How can one small protein satisfy both an exposed strand edge, whose backbone needs hydrogen-bond partners, and a neighboring helix bearing greasy side chains? That was the problem posed by this site on a haloacid dehalogenase-like hydrolase from Bacteroidales. None of these binders was made or tested; structures and outcomes alike were computed.

Target sequence: MHGGATLALAETVAGLGSMILCNPDEFVVGMQVSGNHISSAHEGDTVRAVGTIIHKGRSSHIWNVDVFTSTDKLVSSVRVVNSILKKR

Starting minibinder, 67 residues: QSLQEAARRFLESFGEDNGKPLRIVPGSEVKVRMDGDVLVVEYVAVDEDGDELPVVLEIILDPNANQ

A model of the two together, with the target as the first chain:
């Protein structure tokens, strides 16, 4: 799996997680994505992206997303920062 | 709105903007469940070769769960 794919997956996890945590009058904007590609071993396996919210602020969320193979080998570790904005 | 519908809409809209790799297969099933404080989302993505790839998202919604 390429490094771009794991960054996109991390953005997906953090975006969905933040969207679920937001109030109905709020929306999520991605601010920063930074990650390290730790290994490149993958052989068409199921990929598992594990997102943990490490900071849940009133106007920002910070997520850590780790991407693993089906054998729990760490492929990538990504930090995602989202801003939480009001719709009105 | 159901969590399953919200997840599917998000997954479909997210990849549409940028043509990002591992986009959800259009119209495919998205399985959503809660396992304690973990939201589990399962779907099938399309890789850069056009092949389908199973994806599991585990989203830990409680910052204290890491303790």
């Amino acid at each position: 799996m390429h490094g771009g794919a794991t960054l996109a997956l991390a953005e997906t996890v953090a975006g969905l997680g933040s969207m679920i945590l937001c109030n109905p009058d709020e929306f999520v904007v991605g601010m920063q994505v930074s990650g390290n590609h730790i290994s490149s071993a993958h052989e068409g396996d199921t990929v598992r992206a594990v997102g943990t919210i490490i900071h849940k602020g009133r106007s920002s969320h910070i997520w850590n997303v780790d991407v693993f193979t089906s054998t729990d080998k760490l492929v990538s570790s990504v930090r995602v920062v989202n801003s939480i904005l009001k719709k009105r | 709105q159901s969590l399953q519908e919200a997840a599917r809409r998000f997954l479909e809209s997210f990849g549409e903007d940028n043509g990002k790799p591992l986009r959800i297969v259009p119209g495919s099933e998205v399985k959503v469940r809660m396992d304690g404080d973990v939201l589990v989302v399962e779907y099938v993505a399309v890789d850069e070769d056009g092949d389908e790839l199973p994806v599991v998202l585990e989203i830990i919604l409680d910052p204290n769960a890491n303790q």

The binder's fourth strand paired with the backbone of target V47, A49 and G51, while its first helix lay against the target helix from E11 to I20. Each trial edited the baseline, the best binder so far. Below, target residues are labelled as such; all others belong to the binder.

## Trial 1: Along the pairing strand

D51->R + V56->I + L57->E + I60->Q changed the fourth strand. D51 had no steady contact, V56 and I60 paired with the target backbone, and L57 touched target L9 and V13. The combination was predicted to favor binding and became the baseline.

R51 formed a salt bridge with target E43, and I56 reached target T46. E57 kept leucine's contacts and hydrogen-bonded to target T12, while Q60 preserved the backbone pairing. Adding polar partners without sacrificing packing may have helped, although no edit was isolated.

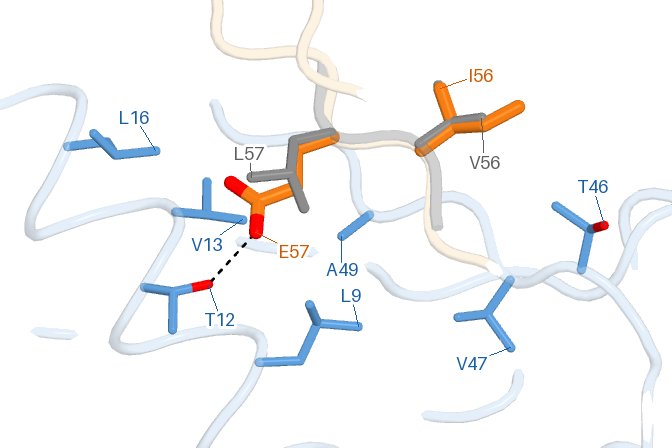
V56->I and L57->E near target L9, T12, V13 and T46, with old side chains gray, new ones orange and target residues blue. In every panel, a dashed line is a polar contact in that particular model; some don't hold up in repeat predictions, and the text doesn't count them.

## Trial 2: Two phenylalanines and an alanine

Before Y43->F + R51->F + I59->A, Y43 grazed target L9 and T12, R51 paired with target E43, and I59 nestled against target V13, L16 and W63. With these edits, the binder was predicted to bind far more loosely, and the baseline stayed.

The variant could not be placed reliably. Alanine would leave much of isoleucine's hydrophobic space empty, a plausible cause, though the other edits may have contributed.

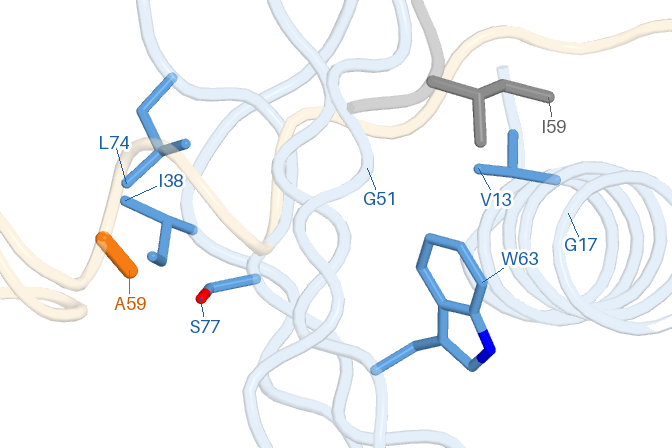
I59->A, with the variant laid onto the baseline's pose, near target V13, G17 and W63.

## Trial 3: Amides for leucines

In L22->Q + D49->G + L53->N, the outgoing L22 touched target L9, D49 brushed target H2, and L53 met target M1 and V47. The edited binder was expected to bind about equally well and was not kept.

Q22 touched target M1 and A5, and G49 had no steady partner. N53 retained leucine's contacts and hydrogen-bonded to the backbone of target H42 and D45, but R51 lost its salt bridge. Gains and losses may have cancelled.

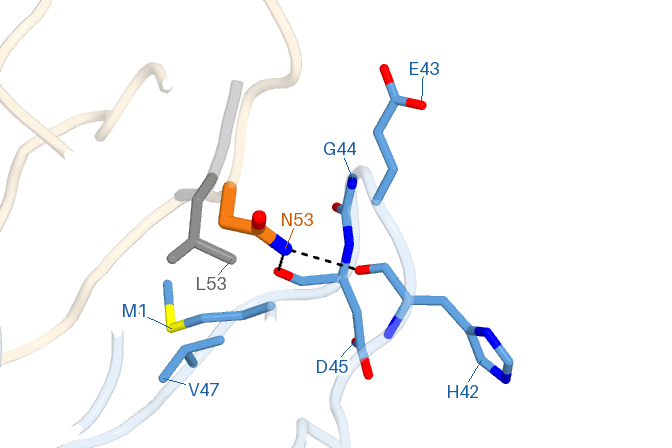
L53->N beside target M1, H42, D45 and V47.

## Trial 4: A shorter acid

E48->D shortened a loop residue resting on target H2. When it was introduced, predicted binding held steady, and the baseline was unchanged. D48 made no lasting contact, suggesting that this peripheral touch contributed little.

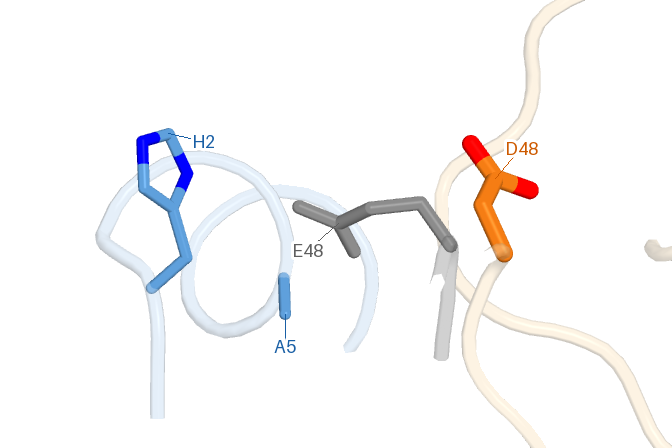
E48->D near target H2 and A5.

## Trial 5: Helix and sheet together

Next came F14->G + V41->F + E57->R + E58->D. F14 had covered target A8, E11 and T12, V41 had grazed target L16, E57 had hydrogen-bonded to target T12, and E58 had formed a salt bridge with target R48. The set was computed to be highly unfavorable for binding and was dropped.

No dependable arrangement emerged. Glycine removes the aromatic surface and tends to destabilize helices, while aspartate shortens an acid's reach. Either could have mattered, as could crowding from the larger residues.

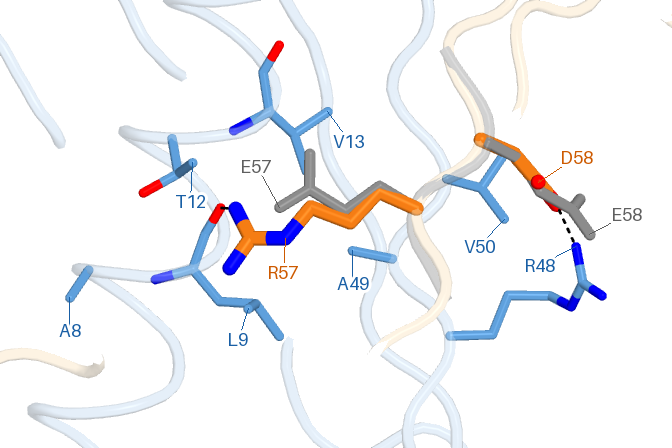
E58->D and E57->R near target L9, T12, V13 and R48.

## Trial 6: Larger side chains

For A7->I + K20->Y + I59->W + Q60->K, the old A7 grazed target L16, K20 lacked a steady partner, I59 met target V13, L16 and W63, and Q60 paired with target G51. Once edited, the binder bound more loosely in the model, so the baseline remained.

I7 reached target L16, Y20 met target A8, and W59 added target G17 and a hydrogen bond to the backbone of target V13. However, K60 lost the backbone pairing and P21 lost packing. Tryptophan may have wedged the strand away, illustrating that new contacts need not mean a better fit.

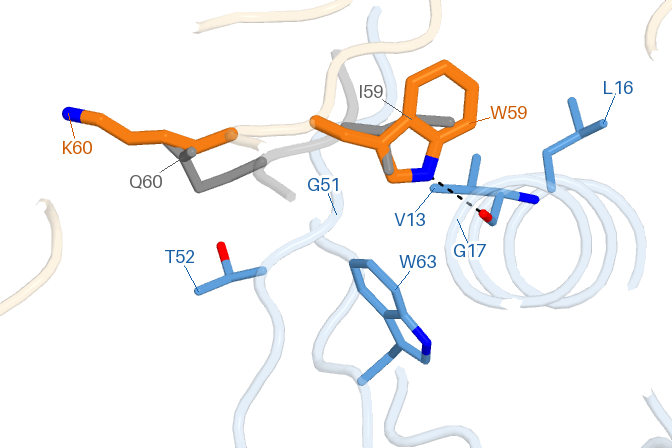
I59->W and Q60->K near target V13, L16, G51 and W63.

## Trial 7: Replacing neighboring glutamates

P54->L + E57->L + E58->H altered residues that contacted target T46, T12 and R48, respectively. With these edits made, the binder was predicted to bind about as well, and they were not retained.

L54 added a backbone hydrogen bond to target D45. L57 lost the hydrogen bond to target T12, and H58 kept its backbone pairing without the salt bridge. R51 also lost its salt bridge, while K20 gained one with target E11. These polar side-chain contacts therefore seemed replaceable.

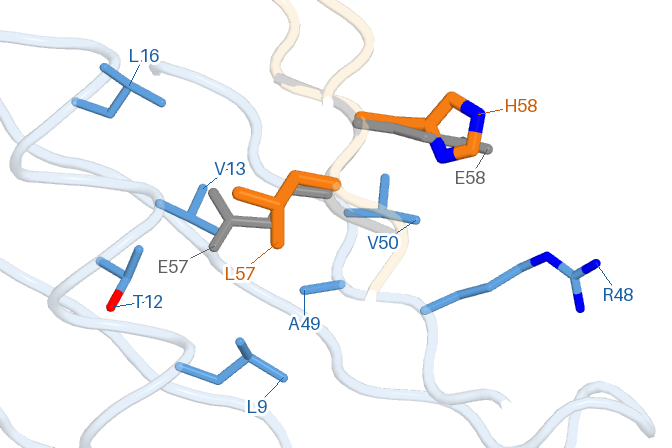
E58->H and E57->L beside target L9, V13, R48 and V50.

## Trial 8: A loop charge reversal

D49->R replaced an acid that only skimmed target H2. Modelled binding held steady, and the baseline stayed. R49 found no stable partner, so its charge probably mattered little. Elsewhere, K20 paired with target E11 and L22 touched target A5, without evident benefit.

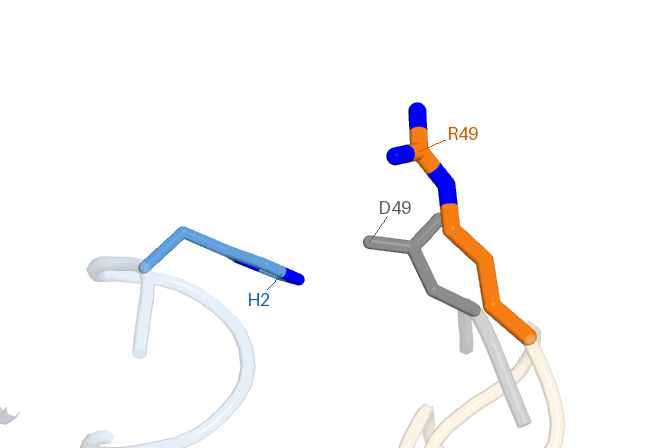
D49->R near target H2.

## Trial 9: Facing the target helix

F10->R + L39->M + E57->T replaced a ring spanning target T12, G15, L16 and M19, a leucine on target I20, and a glutamate contacting target L9, T12 and V13. The combination was predicted to be unfavorable for binding and was set aside.

R10 no longer reached target T12, T57 kept only target V13, and M39 still met target I20. Thinner coverage of the target helix was a likely cause, since arginine poorly imitates a nonpolar ring and threonine is short.

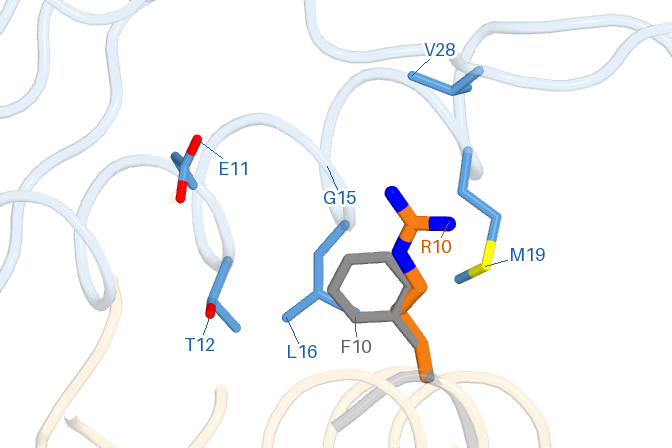
F10->R against target T12, G15, L16 and M19.

## Trial 10: Aromatics and a lysine

Before L11->F + E57->K + Q60->W + L61->M, L11 touched target T12 and L16, E57 bonded to target T12, Q60 paired with target G51, and L61 met target G17 and L21. The variant was expected to bind much more loosely and was discarded.

Its position on the target was uncertain, so contacts could not explain the result. As in trial 5, a positive charge at position 57 was suspect, but it was never tried alone.

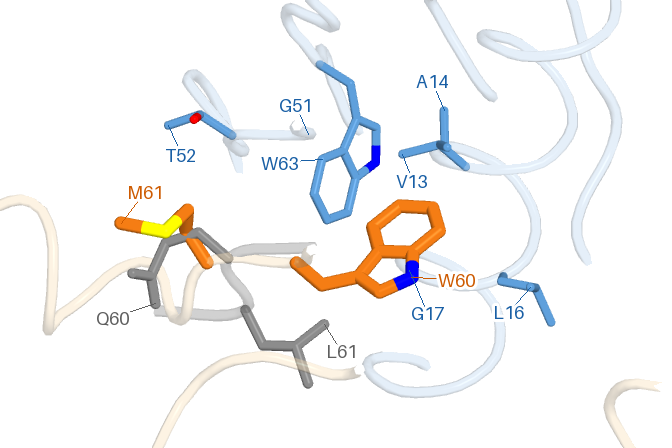
Q60->W and L61->M near target G17, G51, T52 and W63.

## Trial 11: Arginine on the first helix

A6->R lengthened a residue in glancing contact with target M19. With this edit, the binder was predicted to bind better, and it became the baseline.

R6 only brushed target M19 and I20. Elsewhere, K20 paired with target E11 and V41 met target L16, while L39 eased away from target I20. The gain belonged to this single edit, but its contacts did not clearly explain it.

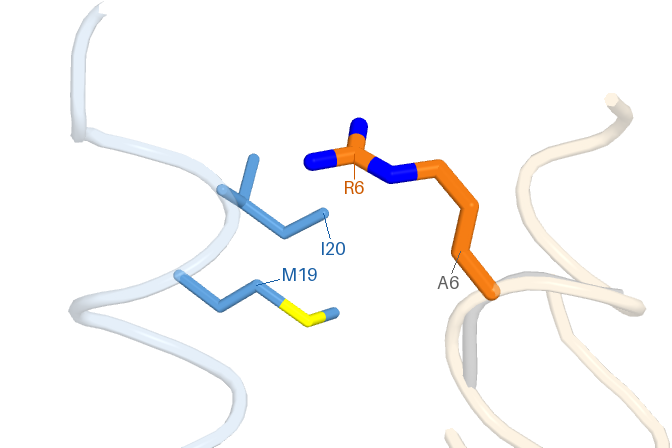
A6->R beside target M19 and I20.

## Trial 12: Changing aliphatic residues

In L3->A + L11->M + I59->G, the original L3 touched target I20, L11 met target T12 and L16, and I59 lay against target V13 and W63. When the edits were introduced, predicted binding declined sharply, and the baseline stood.

No trustworthy complex resulted. The parallel with trial 2 suggested that position 59 needed hydrophobic bulk, and glycine also suits strands poorly. Neither trial isolated that position.

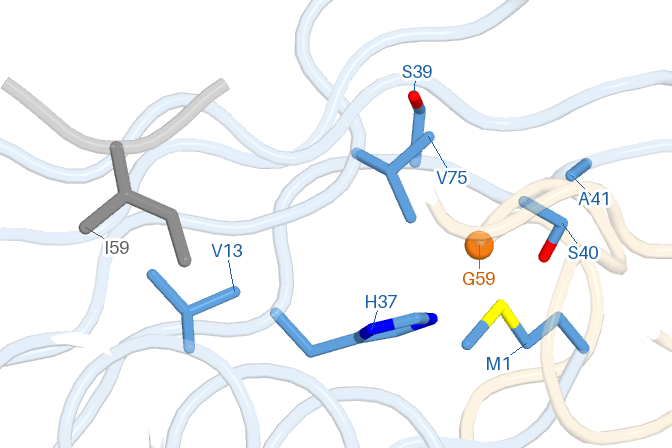
I59->G, with the variant laid onto the baseline's pose, shown with target M1, V13, H37 and V75.

## Trial 13: A ring on the pairing strand

L3->I + I56->F + P63->D changed side chains resting on target I20, T46 and I53, respectively. The set was computed to be unfavorable for binding and was not kept.

I3 and D63 retained their partners. F56 stayed paired with the backbone but leaned on target R48 instead of target T46, and E57 lost target L9. Giving up a strand-favoring branched residue, or placing an acid against target I53, may have been costly.

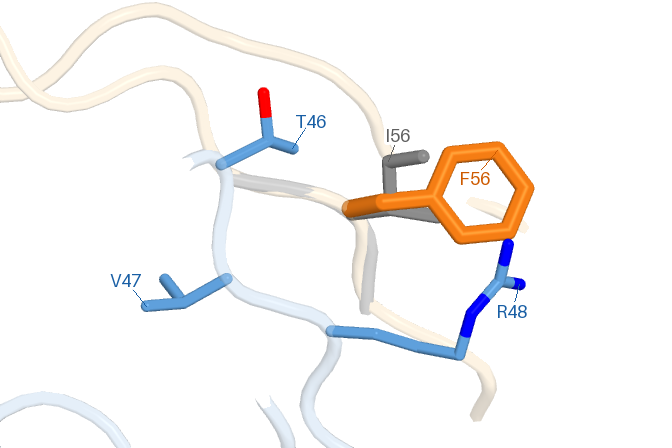
I56->F near target T46, V47 and R48.

## Trial 14: Leucine, methionine and proline

F10->L + L22->M + I56->P replaced the ring covering target G15 and L16, a leucine on target L9, and a residue paired with target V47 and A49. Once edited, the binder was predicted to bind far more loosely, leaving the baseline in place.

The model found no convincing placement. Proline lacks the amide hydrogen used in strand pairing, making P56 a natural suspect, although removal of the F10 ring may also have hurt.

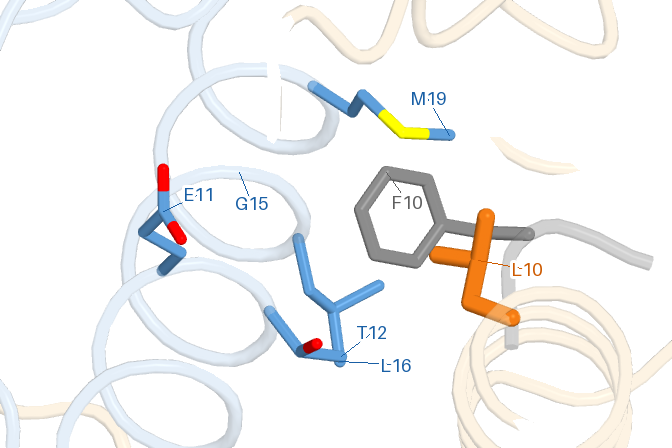
F10->L near target T12, G15, L16 and M19.

## Trial 15: Across the binding face

Before R6->V + Y43->N + P54->S + E57->M, R6 skimmed target M19 and I20, Y43 grazed target L9 and T12, P54 rested on target T46, and E57 bonded to target T12. The edited binder was expected to bind worse and was dropped.

M57 lay against target L9, T12 and V13, and S54 added backbone pairing with target D45. V6 remained marginal and N43 lost contact, while L11 and V41 lost their packing on the target helix. Those losses may have outweighed the additions.

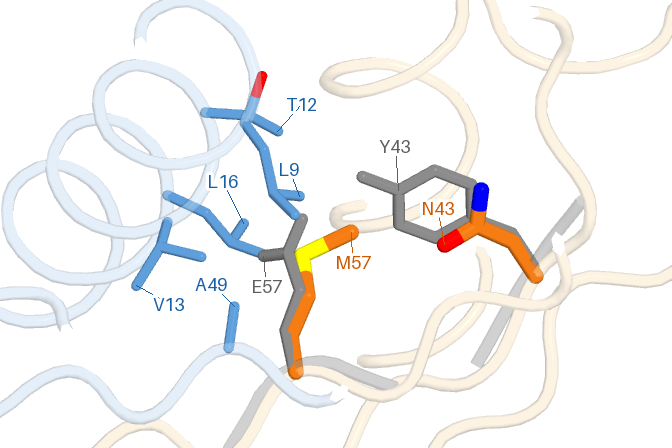
E57->M and Y43->N near target L9, T12, V13 and L16.

## Trial 16: Rings and a glutamine

In R6->H + L11->W + L39->F + L53->Q, the old R6 and L39 both brushed target I20, L11 touched target T12 and L16, and L53 met target M1 and V47. With these edits, modelled binding declined steeply, and the baseline was retained.

H6 met target M19, W11 covered target A8, L9 and T12, F39 touched target I20, and Q53 bonded to the backbone of target D45. Meanwhile, P21 lost target G4 and A8, and L22 lost target L9. The bulky tryptophan may have displaced these binder residues.

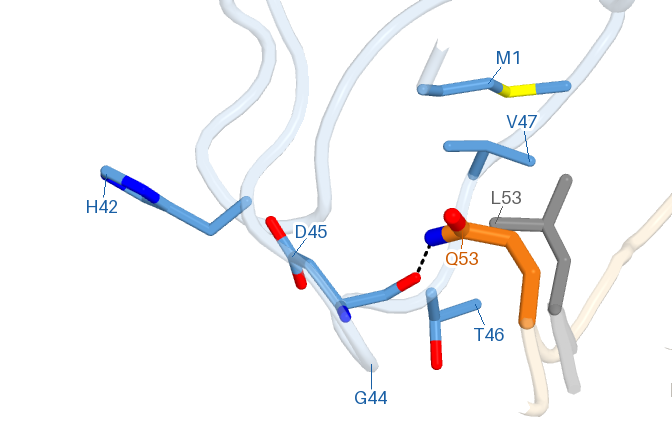
L53->Q beside target M1, D45 and V47.

## Trial 17: A strand charge reversal

E52->R changed a residue that lightly touched target G44. The edit was predicted to be neutral for binding and was not adopted. R52 made the same faint contact, suggesting that either side chain mostly faced solvent.

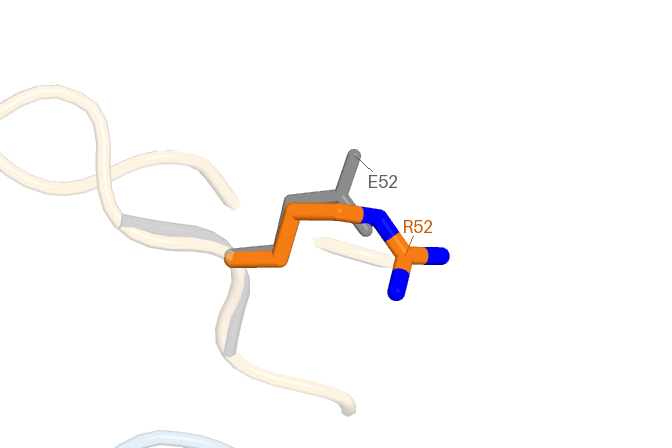
E52->R, with no target residue close enough to be drawn.

## Trial 18: Helix, loop and strand

For G15->P + K20->L + L53->Y, the old G15 had no steady contact, K20 formed a salt bridge with target E11, and L53 touched target M1 and V47. The variant was predicted to bind more tightly and became the baseline.

L20 rested on target A8 and E11, Y53 lay against target M1 and E43, and P15 stayed clear. L22 gained target M1 and A5, although L11 lost its contacts. Broader packing near the target's N-terminus may have helped, as might stiffening by proline, but their shares could not be separated.

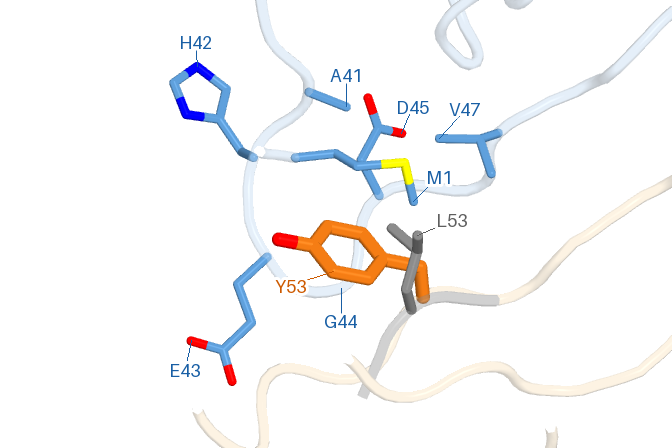
L53->Y near target M1, E43 and V47.

## What this target wanted

The best design came from trial 18 and was predicted to bind far better than the start. It carried A6->R + G15->P + K20->L + D51->R + L53->Y + V56->I + L57->E + I60->Q, and its interface was modelled with confidence.

Final sequence: QSLQERARRFLESFPEDNGLPLRIVPGSEVKVRMDGDVLVVEYVAVDEDGREYPVIEEIQLDPNANQ

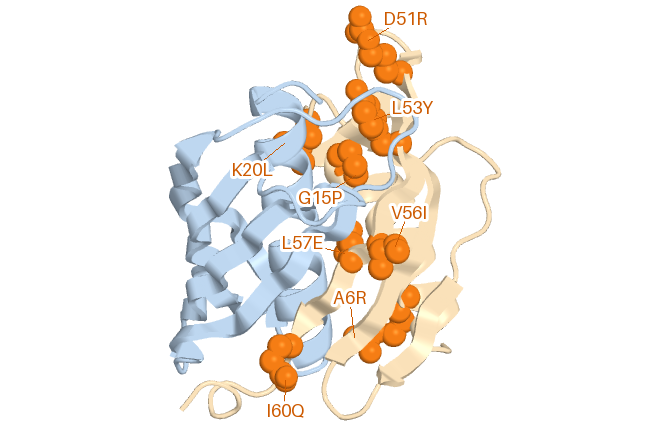
The final complex, with the target pale blue, the binder pale orange and side chains differing from the start as orange spheres.

The predictions favored an unbroken strand pairing, with binder positions 54, 56, 58 and 60 bonding to the backbone of target V47, A49, G51 and I53. Beside it, they favored a medium-sized hydrophobic residue at 59 against target V13, L16 and W63, aromatic rings at 10 and 14 over the target helix, and leucines at 3 and 61. Position 57 accommodated glutamate or leucine. Around the rim, they favored arginine at 6 and, within combined edits, leucine at 20, arginine at 51 and tyrosine at 53. Charge reversals at 49 and 52 made little predicted difference.

The predictions disfavored designs with tiny or very bulky residues at 59, proline or phenylalanine at 56, positive charge at 57, aromatics at 11, or no ring at 10 or 14. Each of these warnings came from combined edits and so remained an inference.